# Mutating a minibinder along a strand of FlhE

A tyrosine near the end of the chain is the landmark of this site on FlhE, a flagellar protein from Gammaproteobacteria. It sits on a β-strand that pairs with the last strand of a 73-residue minibinder. Every structure and outcome here is computed, and none rests on a binding measurement.

Target sequence: MLTNKSTNYALTIPVLGPVPAGSVITSVNYSWNLSTLPSGLTVSLCHDTTATCVNVTSSKNGSVSNFNGLDANKKFIYVFRVSGSGSIFPVAYGMSDQVIVNYN

Starting binder: MVLVSAVTVESDDDDAVLEIHIRRGDKSYSPQRLRYPKTLTDQEVQDRVQRRASEVLPGVPPELFNIAIQLKQ

Co-folded model of the target and the binder:
């Protein structure tokens, strides 16, 4: 639930594995949504920590190769942020966020 | 919020099997198994996982499910 601007809202999407040790990502399909799309919204999809992210703001659905070769046994994190100050109105609720990890 | 995680547990030339784990808060539900033909797209697989989760939790709107799927190449 996004209530304040200039605040990071993280959703961890655990990938429960384990898949075999040494398995690596070969592609990732993502999907995110919010009940409303505030002006100034940024959405990032991150592998394991917020240090390794791809900006996915421009499309709610897509396929990315940015994580290819990374450990398939790690969680993903969506980070939502709205630029500016004050409250987000109307409040934005997270909806059906998804990640599909293809691995070898 | 409901977390749905699916991981490949069997795979042959024609079919694969996902083991689906569903959690709502601190409650975990009995794991589900889903066999699907490898001709399905990733989106079609996601739709089947969503449908199975909705069968386990029929009173939960679909938009409250967060879904992660690990597919063996």
């Amino acid at each position: 639930m996004l209530t304040n601007k200039s605040t990071n809202y993280a959703l961890t999407i655990p990938v429960l594995g384990p898949v075999p040790a040494g398995s690596v990502i070969t592609s990732v399909n993502y999907s995110w949504n919010l009940s409303t799309l505030p002006s100034g919204l940024t959405v990032s999809l991150c592998h394991d920590t917020t240090a390794t992210c791809v900006n996915v703001t421009s499309s709610k659905n897509g396929s990315v190769s940015n994580f290819n070769g990374l450990d398939a046994n790690k969680k993903f994190i969506y980070v939502f942020r709205v630029s500016g100050s004050g409250s987000i109105f109307p409040v934005a609720y997270g909806m059906s966020d998804q990640v599909i990890v293809n691995y070898n | 919020m409901v977390l749905v995680s699916a991981v490949t547990v069997e795979s042959d030339d024609d079919d694969a099997v996902l083991e689906i784990h569903i959690r709502r808060g601190d409650k975990s539900y009995s794991p589900q198994r889903l066999r699907y033909p490898k001709t399905l797209t990733d989106q079609e697989v996601q739709d089947r996982v969503q449908r199975r989760a909705s069968e386990v939790l029929p009173g939960v709107p679909p938009e409250l499910f967060n879904i992660a799927i690990q597919l063996k190449q």

The binder's first two strands face a target loop around Leu16, and its first helix lies over the target's Ile100. Each step mutates the template, meaning the best design so far, and is compared with it.

## 1. Q43W

Gln43, on the binder's first helix, has no steady contact with the target. With tryptophan here, predicted binding is stronger, and this design becomes the template.

Trp43 lies against the target's Asn29, Tyr30, Ser31 and Ile100, while the binder's Ile67 gains contact with the target's Gln98. The broad indole ring probably covers a patch of sheet that glutamine leaves open, burying nonpolar surface beside the paired strands.

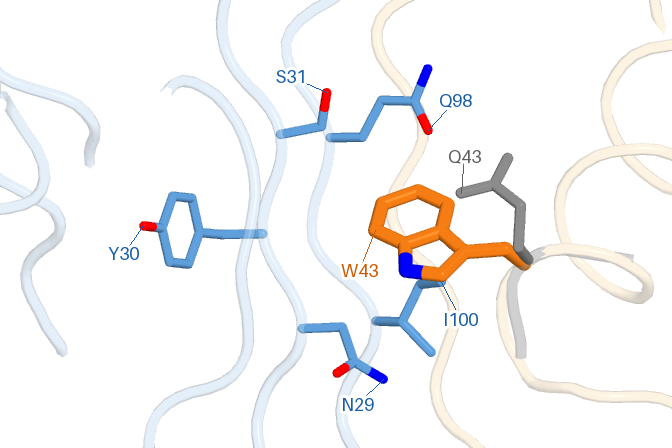
Q43W with the old side chain in gray, the new one in orange, and target residues Asn29, Tyr30, Ser31, Gln98 and Ile100 in blue. Each close-up shows one of several predicted models, with close polar atoms joined by dashes; the text goes by what most predictions agree on, which may be fewer bonds.

## 2. Q70H

Gln70, on the binder's pairing strand, touches the target's Val19 and Tyr103 and hydrogen bonds to the backbone of its Ala72. The predicted effect of histidine is positive, so Q70H joins Q43W in the template.

His70 keeps those interactions and adds the target's Val15 and Val101. A flat ring that can still hydrogen bond plausibly suits this largely nonpolar recess better than a flexible amide. Changes elsewhere may contribute: the binder's Ser5 gains a hydrogen bond to the target's Leu16 backbone, and its Val7 meets Pro18 and Val19, although Ile67 loses its contact with Gln98.

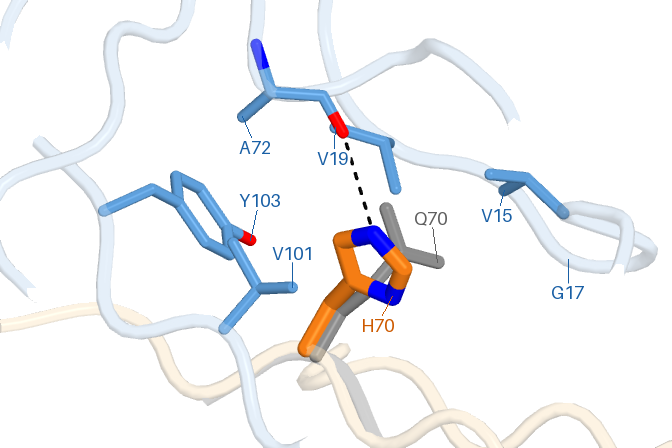
Q70H with target residues Val15, Val19, Ala72, Val101 and Tyr103.

## 3. Q73N

The binder's terminal Gln73 touches the target's Asn102 and Tyr103, hydrogen bonding to the former and pairing backbones with the latter. Asparagine ranks about level with it, and the template stays.

The shorter amide gives up Asn102 but hydrogen bonds to the target's Thr26 and to the Tyr103 backbone, with the pairing intact. This looks like an even trade of polar partners.

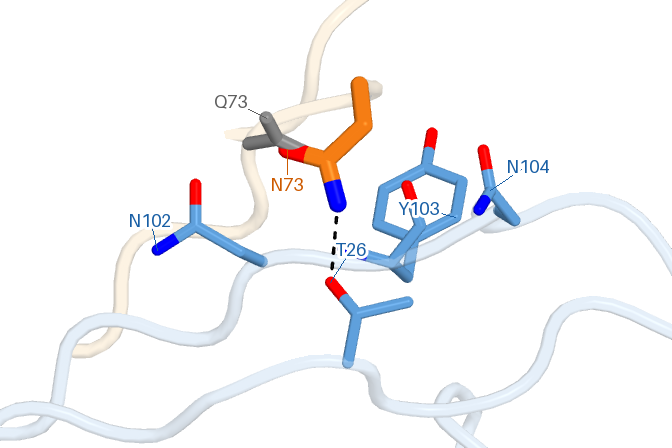
Q73N with target residues Thr26, Asn102, Tyr103 and Asn104.

## 4. E63F

Glu63, in the binder loop leading into the pairing strand, rests against the target's Met95 and forms a backbone hydrogen bond with Ser96. Phenylalanine is predicted to be tolerated, without a gain that would change the template.

Phe63 has the same partners. An aromatic ring can sit well against methionine, but it apparently offers nothing extra here.

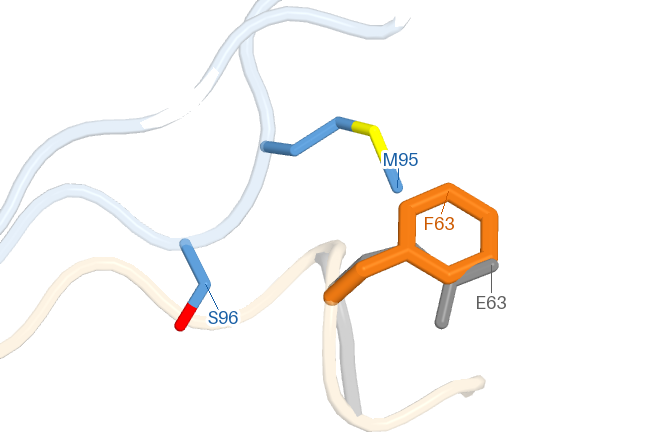
E63F with target residues Met95 and Ser96.

## 5. H21F

His21, on the binder's second strand, touches Leu16 and Gly17 in the target loop. Predicted binding is about the same with phenylalanine, so histidine stays.

Phe21 keeps these contacts and also reaches the target's Pro18. The binder's Val7 and Val9 already touch that proline, which may leave little more to bury.

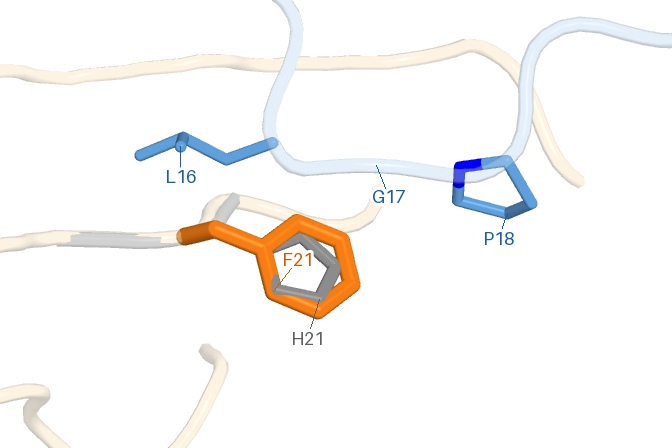
H21F with target residues Leu16, Gly17 and Pro18.

## 6. K72P

Lys72, at the end of the binder's pairing strand, leans on the target's Tyr103. By the model, the proline variant is about as likely to bind, and it is not carried forward.

Pro72 still touches the tyrosine. Proline lacks a backbone NH and often disrupts strands, but here the backbone bonds to the target come from the neighbors, Leu71 and Gln73, which may explain the tolerance.

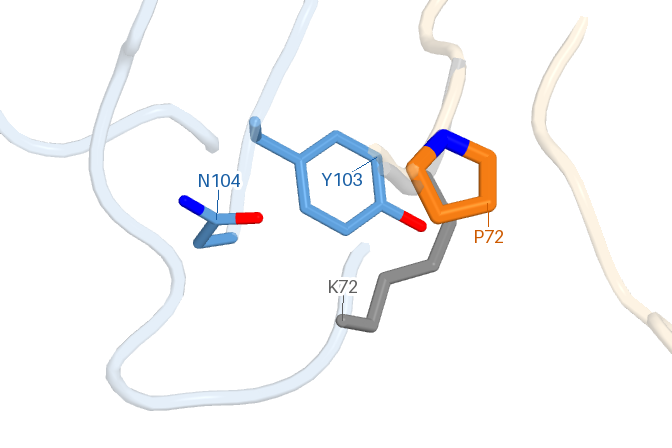
K72P with target residues Tyr103 and Asn104.

## 7. H21Y

Tyrosine now replaces the binder's His21, next to the target's Leu16 and Gly17. The predicted effect is neutral, leaving the template unchanged.

Like phenylalanine, Tyr21 extends to the target's Pro18, and its hydroxyl finds no hydrogen-bond partner on the target. Any of these rings seems to cover the loop adequately.

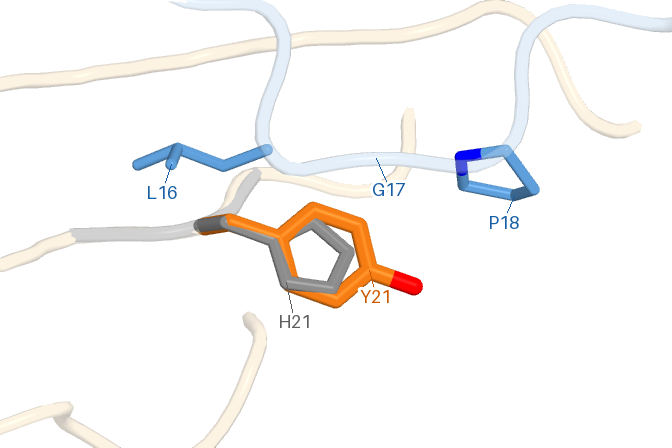
H21Y with target residues Leu16, Gly17 and Pro18.

## 8. E63Y

The binder's Glu63, which touches the target's Met95 and pairs backbones with Ser96, becomes tyrosine. The variant ranks alongside the template and is set aside.

Tyr63 retains both interactions. Adding a hydroxyl to the ring recruits no further target residue, which fits the flat result.

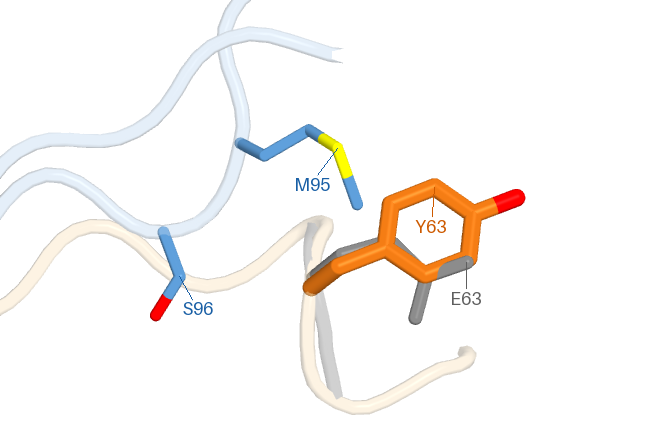
E63Y with target residues Met95 and Ser96.

## 9. E63D

Aspartate shortens the binder's Glu63, beside the target's Met95 and Ser96, while preserving its charge. Predicted binding hardly moves, and glutamate stays.

Asp63 still meets Met95 and keeps the backbone bond to Ser96, so reach does not appear to limit this position.

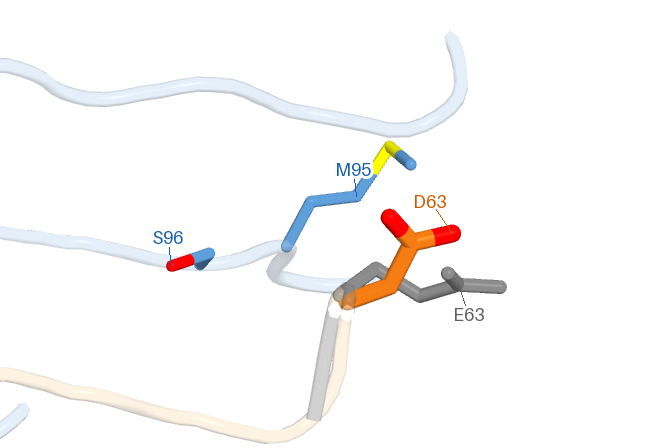
E63D with target residues Met95 and Ser96.

## 10. M1F

Met1, at the binder's N-terminus, touches the target's Leu11. Phenylalanine is predicted to be neither advantageous nor damaging, and the template keeps methionine.

Phe1 contacts the same leucine. One hydrophobic side chain replaces another at a chain end, where flexibility probably reduces the importance of exact shape.

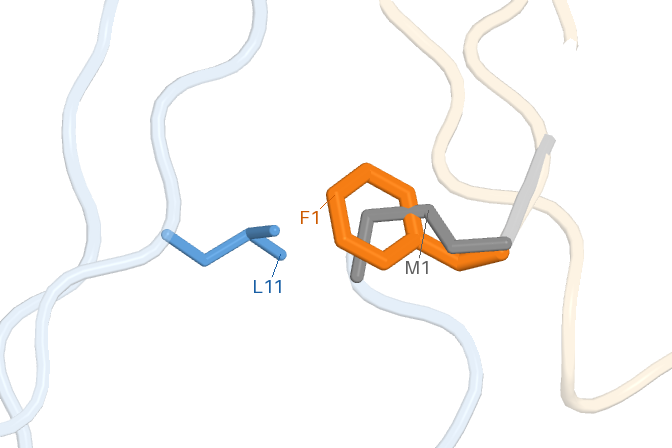
M1F with target residue Leu11.

## 11. K72A

Alanine removes the charge and most of the length of the binder's Lys72, which lies against the target's Tyr103. The design ranks about the same and is not adopted.

Even Ala72 touches the tyrosine. That suggests the contact needs only atoms near the backbone, with little help from the lysine's tip.

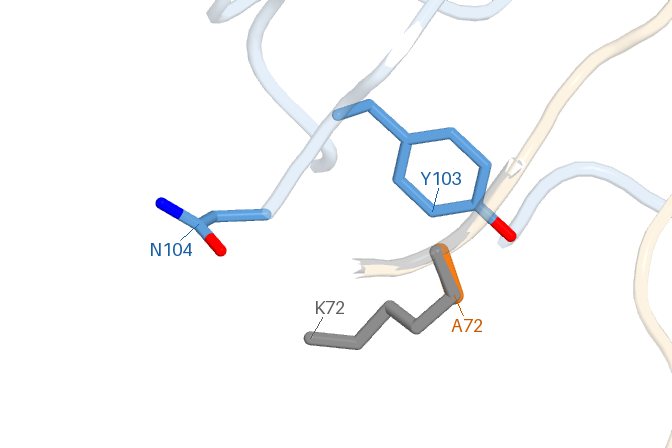
K72A with target residues Tyr103 and Asn104.

## 12. I69V

Ile69, midway along the binder's pairing strand, forms backbone hydrogen bonds with the target's Val99 and Val101 and touches Ile100. Valine is predicted to be tolerated, though the template retains isoleucine.

Val69 preserves the backbone bonds but no longer reaches Ile100, which the binder's Gln46 now contacts. That may offset the missing methyl group, and valine's β-branched shape also suits a strand.

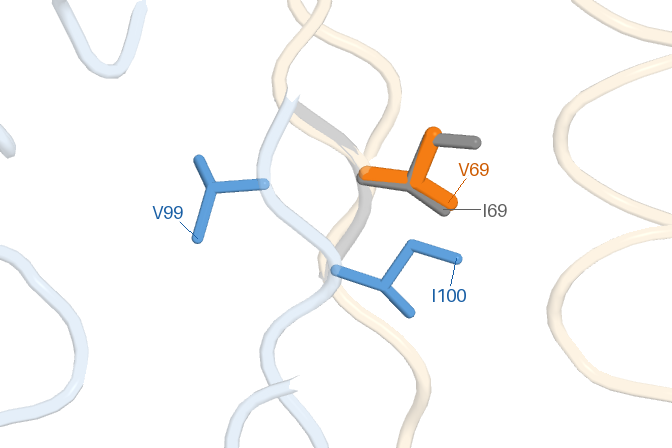
I69V with target residues Val99 and Ile100.

## 13. R23K

Arg23, on the binder's second strand, lies against the target's Leu16. With lysine, predicted binding is essentially unchanged, as is the template.

Lys23 only grazes the leucine. Since loosening this contact has no evident cost, it probably contributes little.

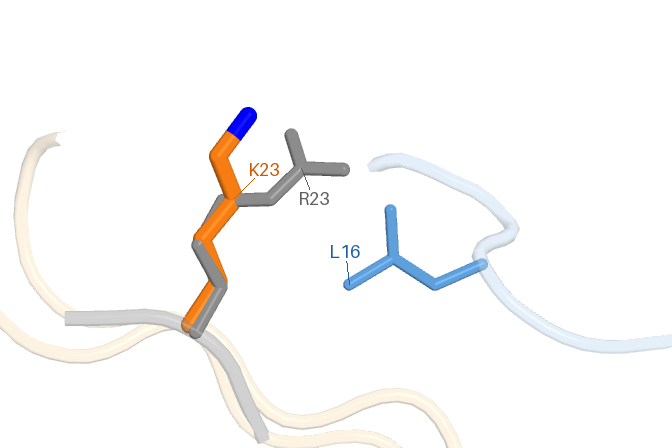
R23K with target residue Leu16.

## 14. E63M

Methionine takes the place of the binder's Glu63, the neighbor of the target's Met95 and backbone partner of Ser96. The model finds it no more or less likely to bind, so it is left out.

Met63 repeats the same interactions. A flexible nonpolar chain could adapt to Met95, yet it seems to find no pocket to fill.

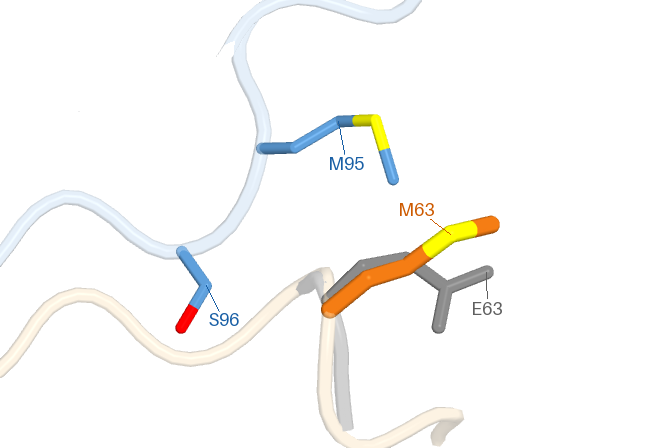
E63M with target residues Met95 and Ser96.

## 15. E63I

The binder's Glu63, in contact with the target's Met95 and Ser96, changes to the branched isoleucine. The predicted effect is negligible, and the template holds.

Ile63 keeps the Met95 contact and the Ser96 bond. With acidic, aromatic and aliphatic residues all comparable, the useful part of this position is likely its backbone.

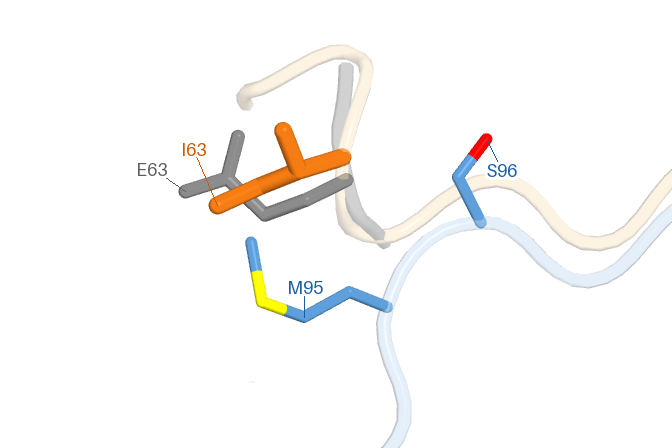
E63I with target residues Met95 and Ser96.

## 16. R23Q

Glutamine removes the positive charge of the binder's Arg23, which touches the target's Leu16. It ranks level with the template and does not replace it.

Gln23 maintains the contact. Leucine offers no charged partner, so the arginine's charge probably does little for this interaction.

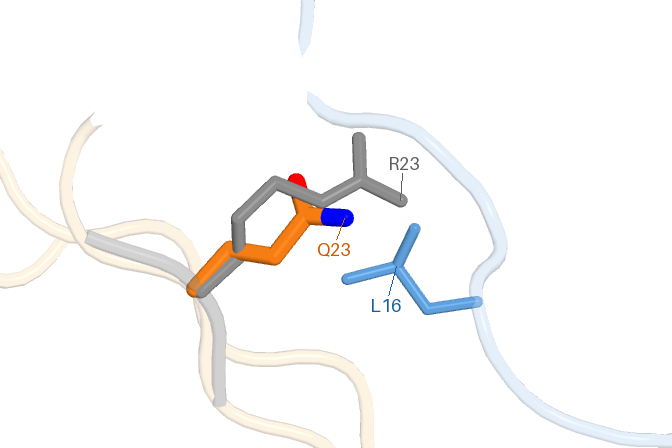
R23Q with target residue Leu16.

## 17. K72I

Isoleucine is substituted for the binder's Lys72, alongside the target's Tyr103. Predicted binding is neither stronger nor weaker, and lysine remains.

Ile72 touches the tyrosine just as proline and alanine do. Extra nonpolar bulk seems to earn nothing at this end of the strand.

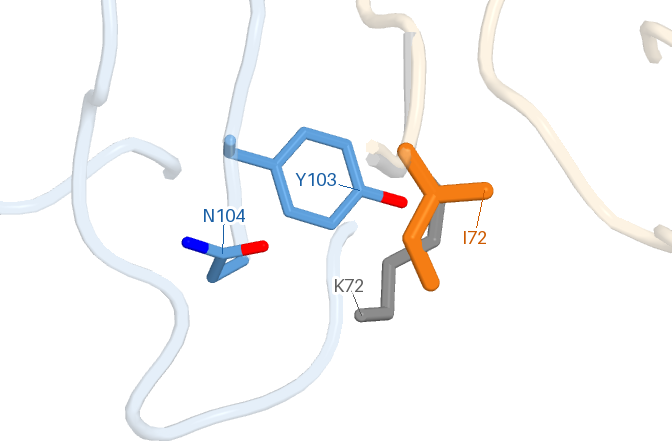
K72I with target residues Tyr103 and Asn104.

## 18. A68D

Ala68, on the binder's pairing strand, makes only glancing contact with the target's Ile13, Pro14 and Val99. Aspartate is predicted to be damaging, and the template keeps alanine.

Asp68 presses against Ile13, while the binder's Asn66 loses its contacts with the target's Leu11 and Ile13. The likely problem is a carboxylate in nonpolar surroundings, where it sheds water without gaining a polar partner. Aspartate is also a poor strand former, and this mutation alone cannot separate the effects of charge, size and backbone preference.

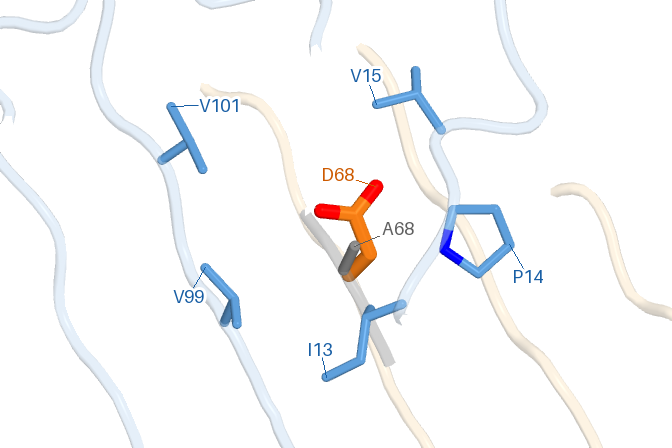
A68D with target residues Ile13, Pro14, Val15, Val99 and Val101.

## 19. R23N

The binder's Arg23, adjacent to the target's Leu16, is shortened to asparagine. This is predicted to be tolerated, with no advantage over the template, which stays.

Asn23 still reaches the leucine. Together with lysine and glutamine, it suggests that neither length nor charge matters much among polar residues here.

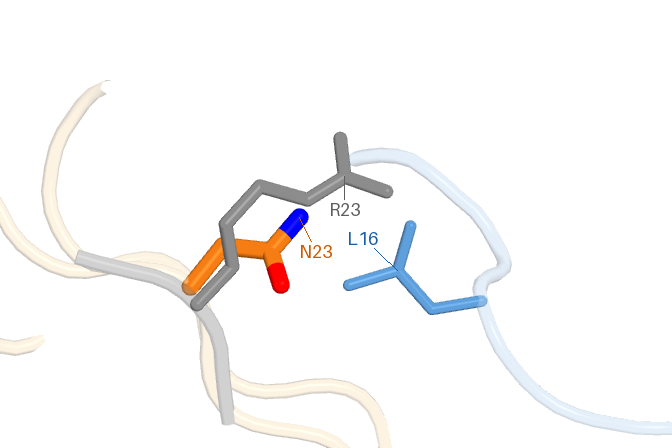
R23N with target residue Leu16.

## The resulting design and what FlhE wants

The best design is Q43W + Q70H. It ranks far higher than the starting binder, and its interface is predicted with confidence.

Final binder: MVLVSAVTVESDDDDAVLEIHIRRGDKSYSPQRLRYPKTLTDWEVQDRVQRRASEVLPGVPPELFNIAIHLKQ

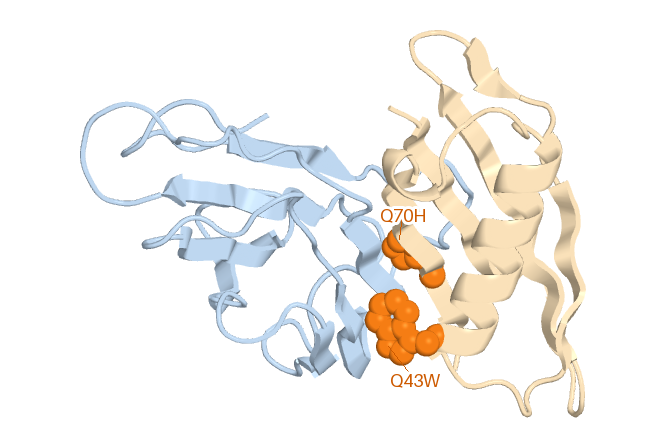
The final complex, with the target in pale blue, the binder in pale orange, and the mutated Trp43 and His70 side chains as orange spheres.

The predictions favor a binder that pairs with the target from Ser96 to Tyr103, here through the backbones of binder residues 63, 65, 67, 69, 71 and 73, and then covers the surfaces on either side.

On one side, they favor a large aromatic, tryptophan, at binder position 43, over the target's Asn29, Tyr30, Ser31 and Ile100. The binder's Ile69 and Leu71 also touch Ile100, while Asp42 hydrogen bonds to the target's Asn29 and Asn102, and Gln46 to its Gln98. Of these supporting residues only Ile69 is varied, and valine serves equally well.

On the other side, they favor histidine at binder position 70, a ring that fits among the target's Val15, Val19, Val101 and Tyr103 while hydrogen bonding to the Ala72 backbone. Nearby, they favor the small, nonpolar alanine at binder position 68. Aspartate is the residue to avoid there, and by inference so are other charges facing this hydrophobic patch.

Binder positions 1, 21, 23, 63, 72 and 73 accept every substitution tried without a predicted gain, so added bulk or hydrophobicity at these edges of the interface looks like a poor route to stronger predicted binding.